# Substitutions in a nanobody against diphthamide biosynthesis protein 3

The target is diphthamide biosynthesis protein 3: MGAYYDEIEIEDMAWDADKGVYHYPCPCGDRFEISRKQLANYEDLATCPSCSLIIRVVYDPLDFEDEEEEEEESVSSSESDDEPFEDAMEKLTLNGSD

The starting nanobody, numbered sequentially along its chain: DVQLVESGGGLVQPGGSLRLSCAASGFTSSITTESWFRQAPGKEREFIGAILVSRGITYYADSEKGRFTISRDNSKNTLYLQMNSLRPEDTAVYYCAAMARNPYYRHEFTDYWGQGTLVTVSS

In silico complex, binder last:
């Protein structure tokens, strides 16, 4: 009997650079949160700060190894993908790295 | 879009039971989670509980004491709230809500709300 409400692939979570966490909407009206350091420590349970709901995050821990060296320059990665498209899901010119 | 319509509210005596329904229509295949909330006069909206549509797993707020049961009829796209042992403090407008995933942006969701149904528990 698992202690979690749902299993969510990390690709379905949104990165919040201001808080340093991935988040996912909670049915209570708040959001589940999990940090990169938690993921690097093999912690796969994201919690909601407003209620006791828990989700399990499905991810590859190898993507987060060496987190103790601080987060990498994720902003520099996004610089190469500076795309002003508002309708990316129309698949007109979305083929690039996300 | 998703539309939600609650029904089943009304006047009930303390100790009584009532079942609320929430019928979903429109693009219902995008719904991932459905929830019940309530709002008593002059109070903030209170989360009651939710159901994960794909797995049928239910969750109830910590403040819930086991008098309410959430269920869903997937063939009718209808969410239910069974309320037992009702008390005057349960008087509120009850809302259903749904979180729907955006079909094009996998981490984007839209919340849909019903207009609410009034439950009055009074002698």
């Amino acid at each position: 009997m698992g202690a979690y409400y749902d299993e969510i692939e990390i690709e379905d979570m949104a990165w919040d650079a201001d808080k340093g966490v991935y988040h996912y909407p909670c049915p209570c009206g708040d959001r589940f949160e999990i940090s990169r350091k938690q993921l690097a420590n093999y912690e796969d349970l994201a919690t909601c700060p407003s209620c006791s709901l828990i989700i399990r995050v499905v991810y590859d821990p190898l993507d987060f190894e060496d987190e103790e060296e601080e987060e990498e320059e994720s902003v520099s990665s996004s610089e190469s993908d500076d795309e002003p498209f508002e309708d990316a899901m129309e698949k007109l010119t979305l083929n690039g790295s996300d | 879009d998703v539309q939600l319509v609650e029904s089943g509210g009304g006047l009930v005596q303390p100790g009584g039971s009532l079942r609320l329904s929430c019928a979903a229509s429109g693009f219902t295949s995008s719904i991932t989670t459905e929830s019940w909330f309530r709002q008593a006069p002059g109070k903030e909206r209170e989360f009651i509980g939710a159901i994960l549509v794909s797995r049928g797993i239910t969750y109830y707020a910590d403040s819930e004491k086991g008098r309410f049961t959430i269920s869903r009829d997937n063939s009718k796209n209808t969410l239910y709230l069974q309320m037992n042992s009702l008390r005057p403090e349960d008087t509120a407008v009850y809302y259903c809500a749904a979180m729907a995933r955006n079909p094009y942006y996998r981490h984007e969701f839209t919340d849909y709300w019903g207009q609410g149904t009034l439950v009055t528990v009074s002698s």

All structures and binding effects here are computed predictions, not measurements.

## Round 1: Arg106Pro/His107Lys

What does Arg106Pro/His107Lys do to the interaction with the target?

Prediction: It loosens the interaction greatly. In the starting binder's CDR3, Arg106 forms salt bridges with target Glu9 and Asp12 and lies against Glu11, while His107 rests on target Asp12 and Met13. The variant cannot be placed reliably on the target. Proline removes a positive charge facing an acidic patch and restricts the backbone, a plausible cause, though the lysine may contribute. The start remains the running best.

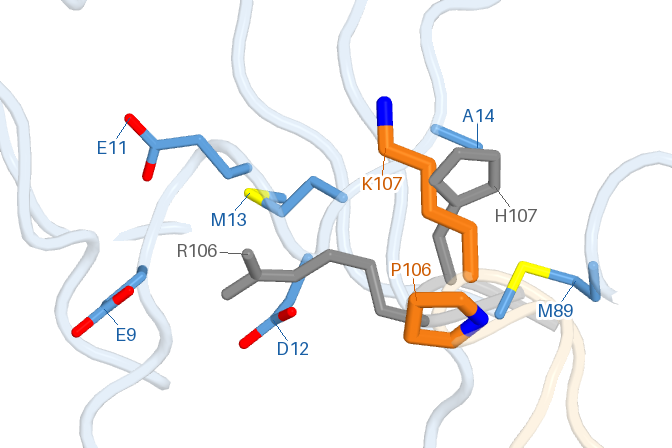
Arg106Pro/His107Lys laid onto the earlier design's pose, with old side chains gray, new ones orange and target residues, including Glu9, Glu11, Asp12 and Met13, blue. Dashes in these pictures mark polar contacts in a single prediction; the description keeps to bonds found in a majority of the models.

## Round 2: Thr33Asp/His107Asn

Is Thr33Asp/His107Asn an upgrade over the running best for binding?

Prediction: Yes, it's an upgrade. In CDR1, Thr33 simply leans on target Tyr5, whereas Asp33 also hydrogen-bonds to it and reaches target Pro27. Asn107 keeps the histidine's contacts with target Asp12 and Met13. Elsewhere, hydrogen bonds are lost from the binder's Ile51 backbone to target Tyr5 and from binder Arg101 to target Tyr24. The aspartate's contacts may outweigh these losses, but neither substitution is tested alone. Both are carried forward.

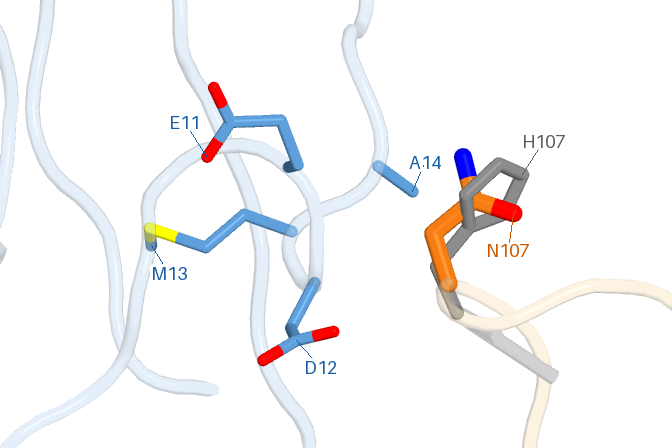
His107Asn with target Glu11, Asp12, Met13 and Ala14.

## Round 3: Asp33Leu

Can I order Asp33Leu without worrying about losing binding?

Prediction: No, binding likely drops sharply. Asp33 hydrogen-bonds to target Tyr5 and sits against Pro27, and with leucine there no dependable bound arrangement emerges. The leucine side chain is bulkier and cannot hydrogen-bond, which suggests that this spot suits a small polar residue. Asp33 stays.

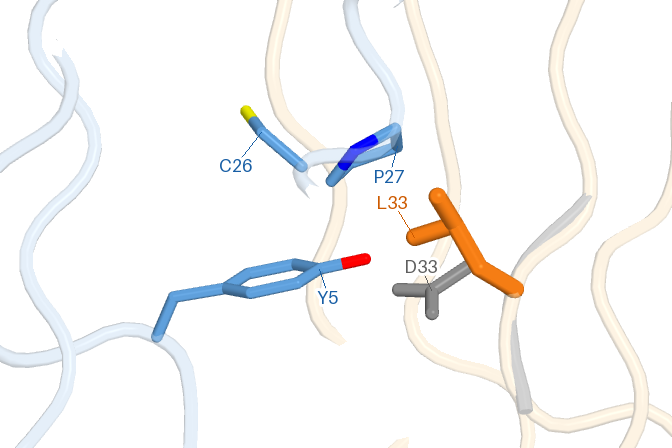
Asp33Leu laid onto the earlier design's pose, with target Tyr5, Cys26 and Pro27.

## Round 4: Tyr59Ile/Met99Ile

Is the Tyr59Ile/Met99Ile variant expected to keep, gain or lose binding?

Prediction: It is likely to gain binding. Tyr59, in CDR2, hydrogen-bonds to the backbone of target Ser52 and touches both that residue and Leu53. Ile59 gives up the serine and nestles against target Tyr5 and Leu53. In CDR3, Ile99 meets target Pro25, as the methionine does. Compact branched side chains may fit these nonpolar surfaces better, although their shares of the gain cannot be separated. Both join the running best.

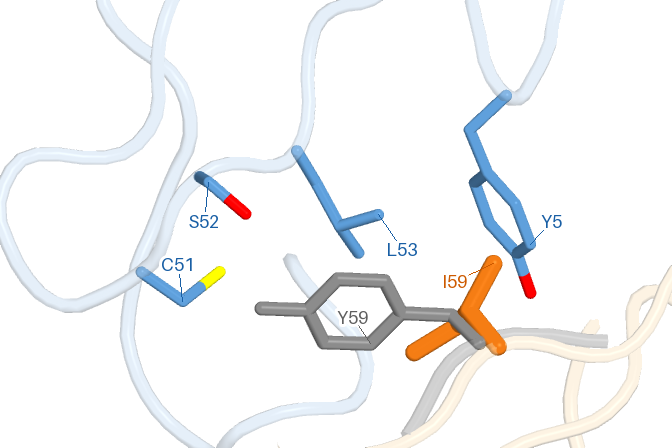
Tyr59Ile with target Tyr5, Cys51, Ser52 and Leu53.

## Round 5: Ile99Met/Arg106Pro

If Ile99Met/Arg106Pro were made, would binding suffer?

Prediction: Yes, binding would suffer badly. The substitutions replace Ile99, which lies on target Pro25, and Arg106, which pairs with target Glu9 and Asp12. The resulting complex is too uncertain to read contacts from. Because earlier designs dock with Met99, the proline is the likelier cause. Neither change is kept.

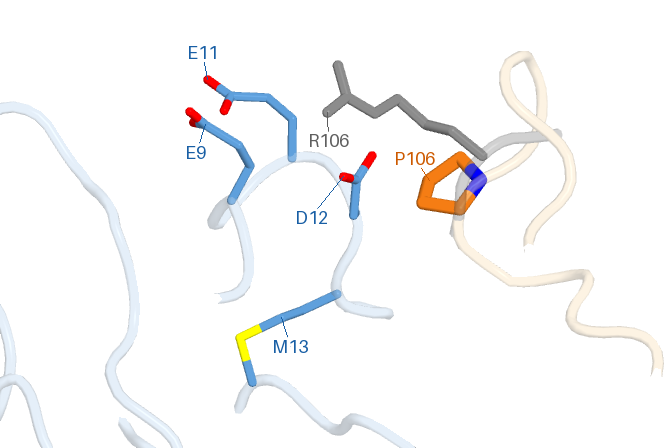
Arg106Pro with target Glu9, Glu11, Asp12 and Met13.

## Round 6: Arg106Pro/Asn107Lys

How does Arg106Pro/Asn107Lys affect the interaction with the target?

Prediction: It makes the interaction much looser. Pro106 finds no lasting contact to replace the arginine's salt bridges. Lys107 only grazes target Glu11 and Asp12, where the asparagine rests on Asp12 and Met13. A positive charge one position along apparently cannot stand in for Arg106, at least beside a proline. The running best is unchanged.

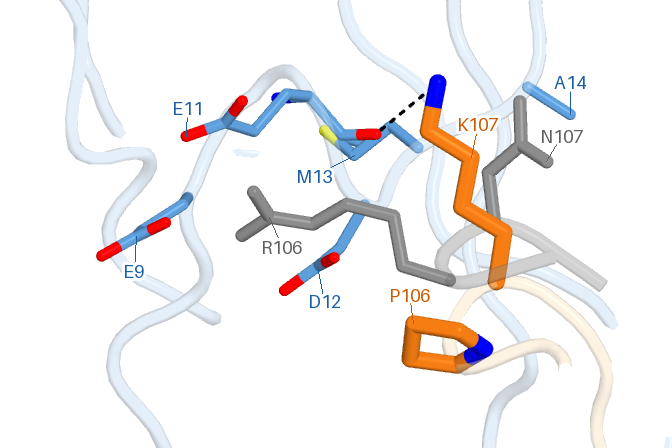
Arg106Pro/Asn107Lys with target Glu9, Glu11, Asp12, Met13 and Ala14.

## Round 7: Asp33Ser/Leu52Ile

Does Asp33Ser/Leu52Ile count as an upgrade for binding?

Prediction: No, it's a sideways move. Ser33 still touches target Pro27 but loses Tyr5. In CDR2, Leu52 contacts target Tyr5 and Asp6 and makes a backbone hydrogen bond to Tyr5, while Ile52 keeps only the packing against Tyr5. Meanwhile binder Arg55 gains a salt bridge with target Asp6, and binder Ile59 reaches target Pro27, which may offset the losses. Asp33 and Leu52 are retained.

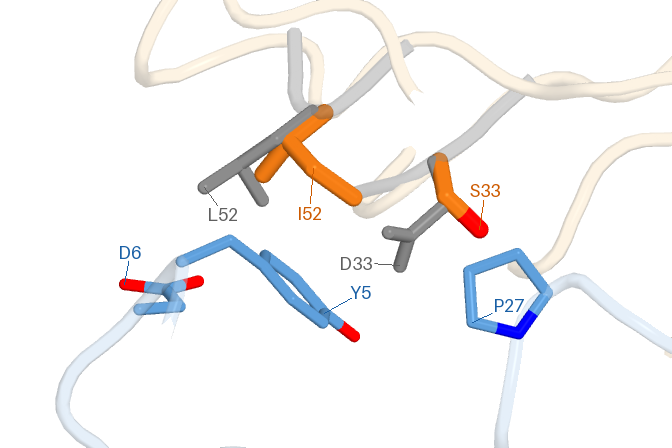
Asp33Ser/Leu52Ile with target Tyr5, Asp6 and Pro27.

## Round 8: Leu52Ile/Ile57Trp

Can I order Leu52Ile/Ile57Trp and expect binding to hold?

Prediction: No, binding likely drops. Ile52 again loses the backbone hydrogen bond to target Tyr5 and the contact with Asp6, and binder Arg55 again pairs with that aspartate. Trp57, also in CDR2, presses on target Tyr5, which Ile57 hardly reaches, but binder Ile59 loses its own contact there. The large ring may displace a useful neighbour. The pair is set aside.

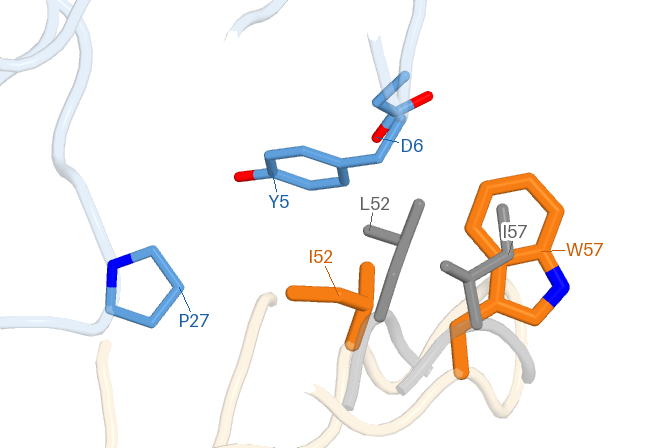
Leu52Ile/Ile57Trp with target Tyr5, Asp6 and Pro27.

## Round 9: Ser35His

Should the Ser35His variant keep, gain or lose binding?

Prediction: It is likely to lose a great deal of binding. Ser35, in CDR1, hydrogen-bonds to the backbone of target Pro27. His35 keeps that bond and adds packing against the proline, while binder Asp33 loses its contact with it. These modest shifts do not explain so large a drop, though crowding by the ring is possible. Ser35 stays.

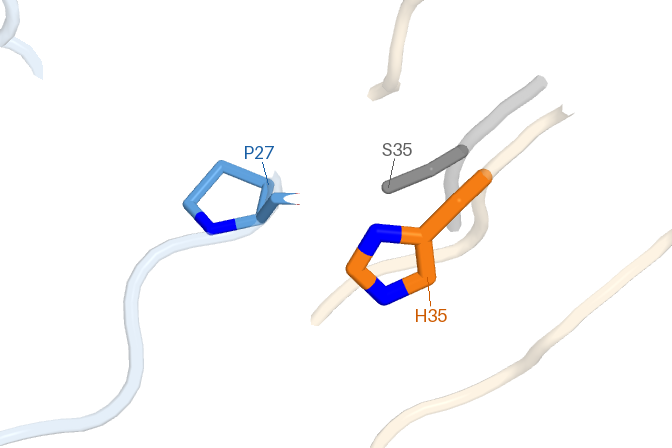
Ser35His with target Pro27.

## Round 10: Arg106Trp

Would binding suffer if Arg106Trp were made?

Prediction: Yes, it would suffer severely. Trp106 merely brushes target Asp12, so the salt bridges to Glu9 and Asp12 and the contact with Glu11 are gone. Binder Asn107 also slips off target Met13. This round isolates position 106, and it suggests that aromatic bulk cannot replace a long, positively charged side chain on this acidic patch. Arg106 is retained.

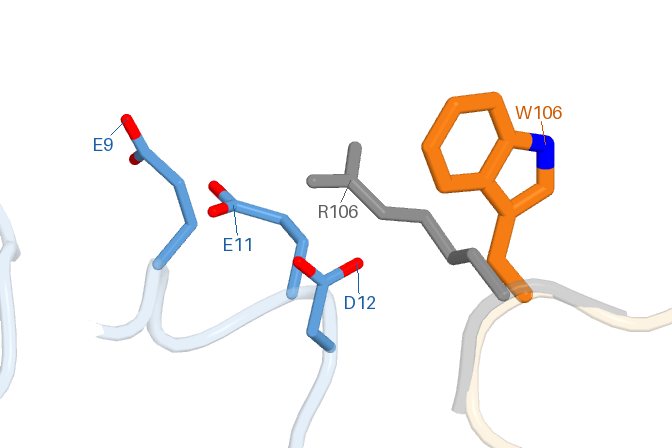
Arg106Trp with target Glu9, Glu11 and Asp12.

## Round 11: Asp33Ile/Arg106Lys

What happens to the interaction with Asp33Ile/Arg106Lys?

Prediction: It loosens drastically. No trustworthy complex is modelled. Isoleucine cannot reproduce the hydrogen bond from Asp33 to target Tyr5. Lysine keeps the charge facing target Glu9 and Asp12 but lacks arginine's broad, forked tip. Since leucine at 33 is very damaging by itself, isoleucine could account for this result, and the effect of lysine remains open. Neither is adopted.

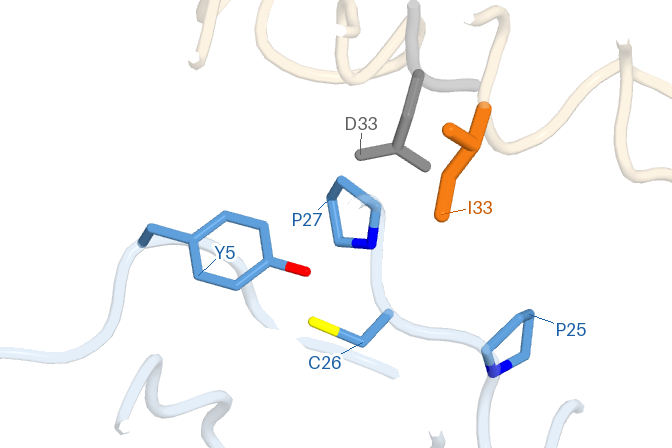
Asp33Ile with target Tyr5, Pro25, Cys26 and Pro27.

## Round 12: Asp111Trp

For binding, is Asp111Trp an upgrade over the running best?

Prediction: Yes, it's an upgrade. Asp111, in CDR3, has no consistent contact with the target, whereas Trp111 lies against target Pro27 and Gly29. A proline ring and the exposed backbone of a glycine offer a good surface for a flat aromatic side chain, so the added packing probably explains the gain. Trp111 is carried forward.

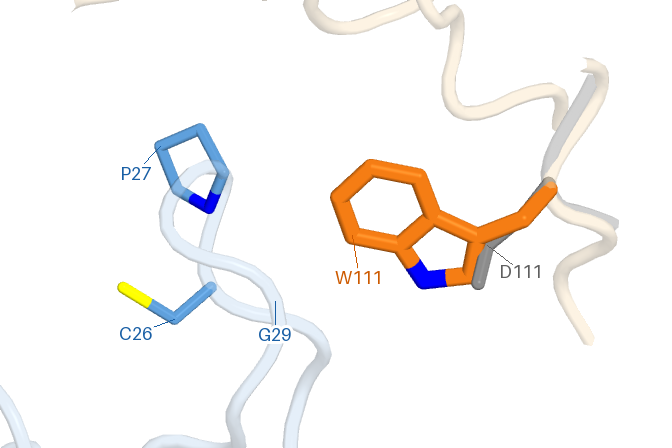
Asp111Trp with target Cys26, Pro27 and Gly29.

## Round 13: Arg106Pro/Phe109Tyr

Could I order Arg106Pro/Phe109Tyr without putting binding at risk?

Prediction: No, binding likely falls steeply. Pro106 has no salt bridges and only skims target Asp12. In CDR3, Tyr109 keeps the phenylalanine's contacts with target Tyr24 and Pro25 and adds a hydrogen bond to the Asp12 backbone. Binder Ile57 settles on target Tyr5, while binder Asp62 loses its hydrogen bond to target Ser52. Losing the arginine probably outweighs the additions, and the running best stands.

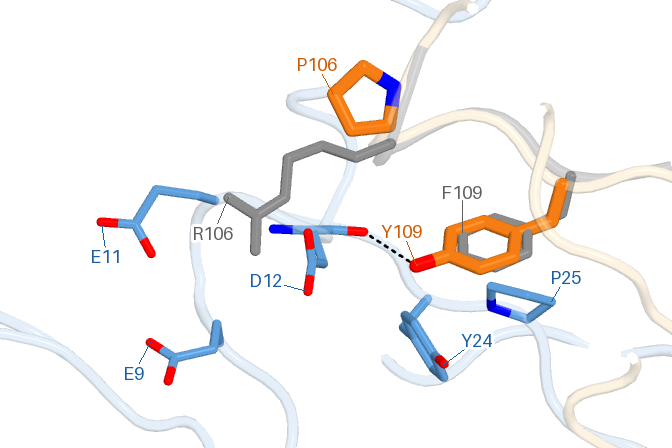
Arg106Pro/Phe109Tyr with target Glu9, Glu11, Asp12, Tyr24 and Pro25.

## Round 14: Ile51Asn/Asn107Ser

Is binding expected to be kept, gained or lost with Ile51Asn/Asn107Ser?

Prediction: The variant is likely to lose binding. Ile51, in CDR2, has marginal contact with target Tyr5, and Asn51 has no stable contact. Ser107 keeps target Asp12 and Met13 and adds Ala14. The cost may be indirect, since binder Asp33 leaves target Pro27 and binder Leu52 loses its backbone hydrogen bond to target Tyr5. Ile51 may help position those residues, but either substitution could be responsible. Both are dropped.

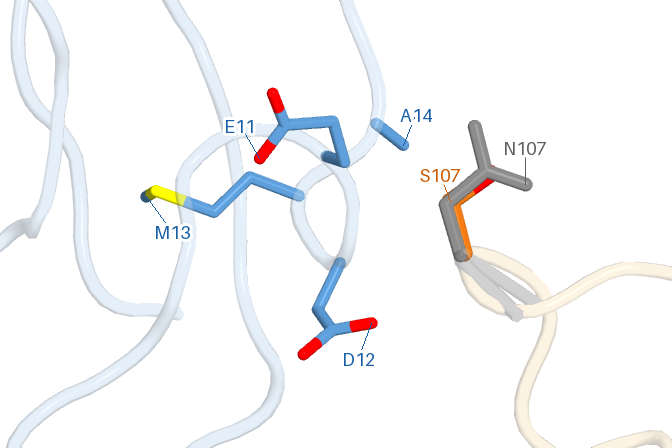
Asn107Ser with target Glu11, Asp12, Met13 and Ala14.

## Round 15: Asp33Ser/Arg106Asn

If the binder carried Asp33Ser/Arg106Asn, would binding suffer?

Prediction: Yes, it would suffer heavily. Ser33 loses the hydrogen bond to target Tyr5 and scarcely reaches that residue or Pro27. Short, neutral Asn106 makes only fleeting contact with target Asp12. Hydrogen bonds from binder Leu52 to target Tyr5 and binder Asp62 to target Ser52 also vanish. Ser33 is tolerated in round 7, so the missing Arg106 salt bridges are the stronger suspect. The running best is unchanged.

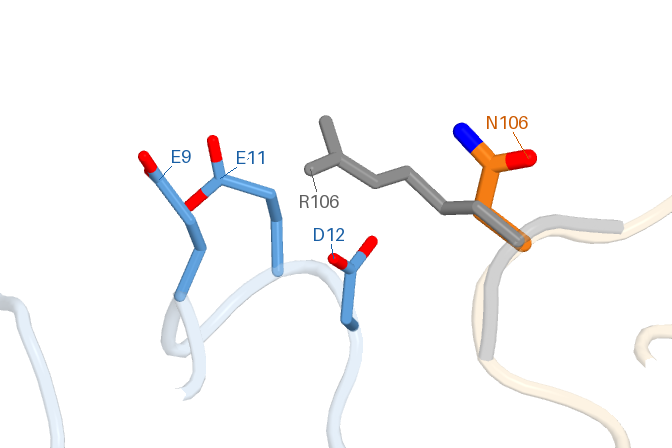
Arg106Asn with target Glu9, Glu11 and Asp12.

## Round 16: Leu52Phe/Phe109Tyr

What does Leu52Phe/Phe109Tyr do to the interaction?

Prediction: It loosens the interaction greatly. Phe52 touches target Tyr5 and Pro27 but gives up the leucine's contact with Asp6 and its backbone hydrogen bond to Tyr5. Tyr109 again stays on target Tyr24 and Pro25 and bonds to the Asp12 backbone, and binder Asp62 again loses target Ser52. The ring at 52 may shift CDR2, but Tyr109 is never tested alone and could share the blame. Neither is kept.

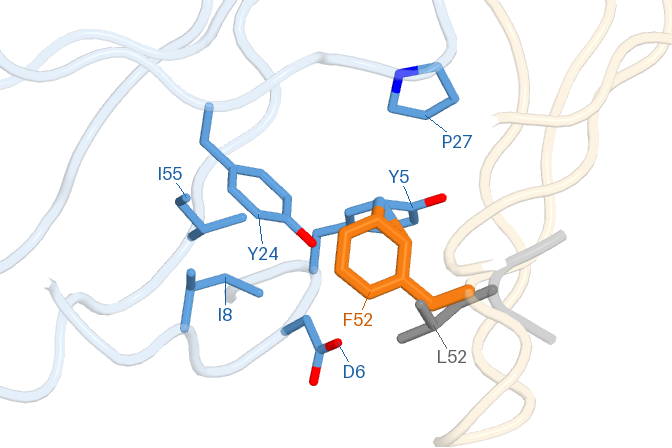
Leu52Phe with target residues including Tyr5, Asp6, Tyr24 and Pro27.

## The overall best design

The design from round 12 ranks highest: DVQLVESGGGLVQPGGSLRLSCAASGFTSSITDESWFRQAPGKEREFIGAILVSRGITIYADSEKGRFTISRDNSKNTLYLQMNSLRPEDTAVYYCAAIARNPYYRNEFTWYWGQGTLVTVSS

It carries Thr33Asp/Tyr59Ile/Met99Ile/His107Asn/Asp111Trp, has a confidently modelled interface, and is predicted to bind far better than the start.

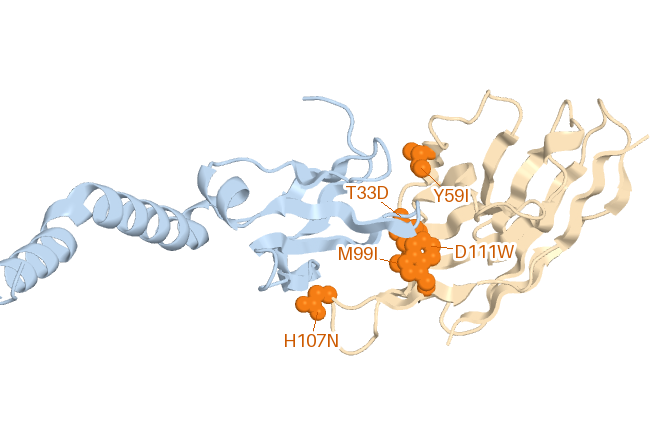
The whole final complex, with the target pale blue, the binder pale orange and the side chains that differ from the start as orange spheres.

## What this target wants from a binder

At the target's acidic patch, the predictions strongly favor arginine at binder position 106, bridging target Glu9 and Asp12, with binder Arg101 also pairing with Asp12. Every variant lacking Arg106 fares far worse, although only tryptophan is tested alone. Beside it, the best design has a neutral asparagine at 107.

Around target Tyr5, they favor a small polar side chain at binder position 33, such as aspartate, along with aliphatic Leu52 and Ile59. Along target Tyr24 to Gly29, they favor nonpolar cover from the binder's Ala50, Ile99, Phe109 and Trp111 and its framework Phe37 and Phe47, plus a small Ser35 bonding to the target backbone. Trp111 is the only gain traced to a single substitution.

The predictions argue against replacing Arg106, and against leucine at 33 or histidine at 35. Ile33, Asn51, Phe52, Trp57, Lys107 and Tyr109 also deserve caution in the binder, though each appears only alongside another change. An added contact is not enough by itself, as several variants gain one, lose others and rank lower.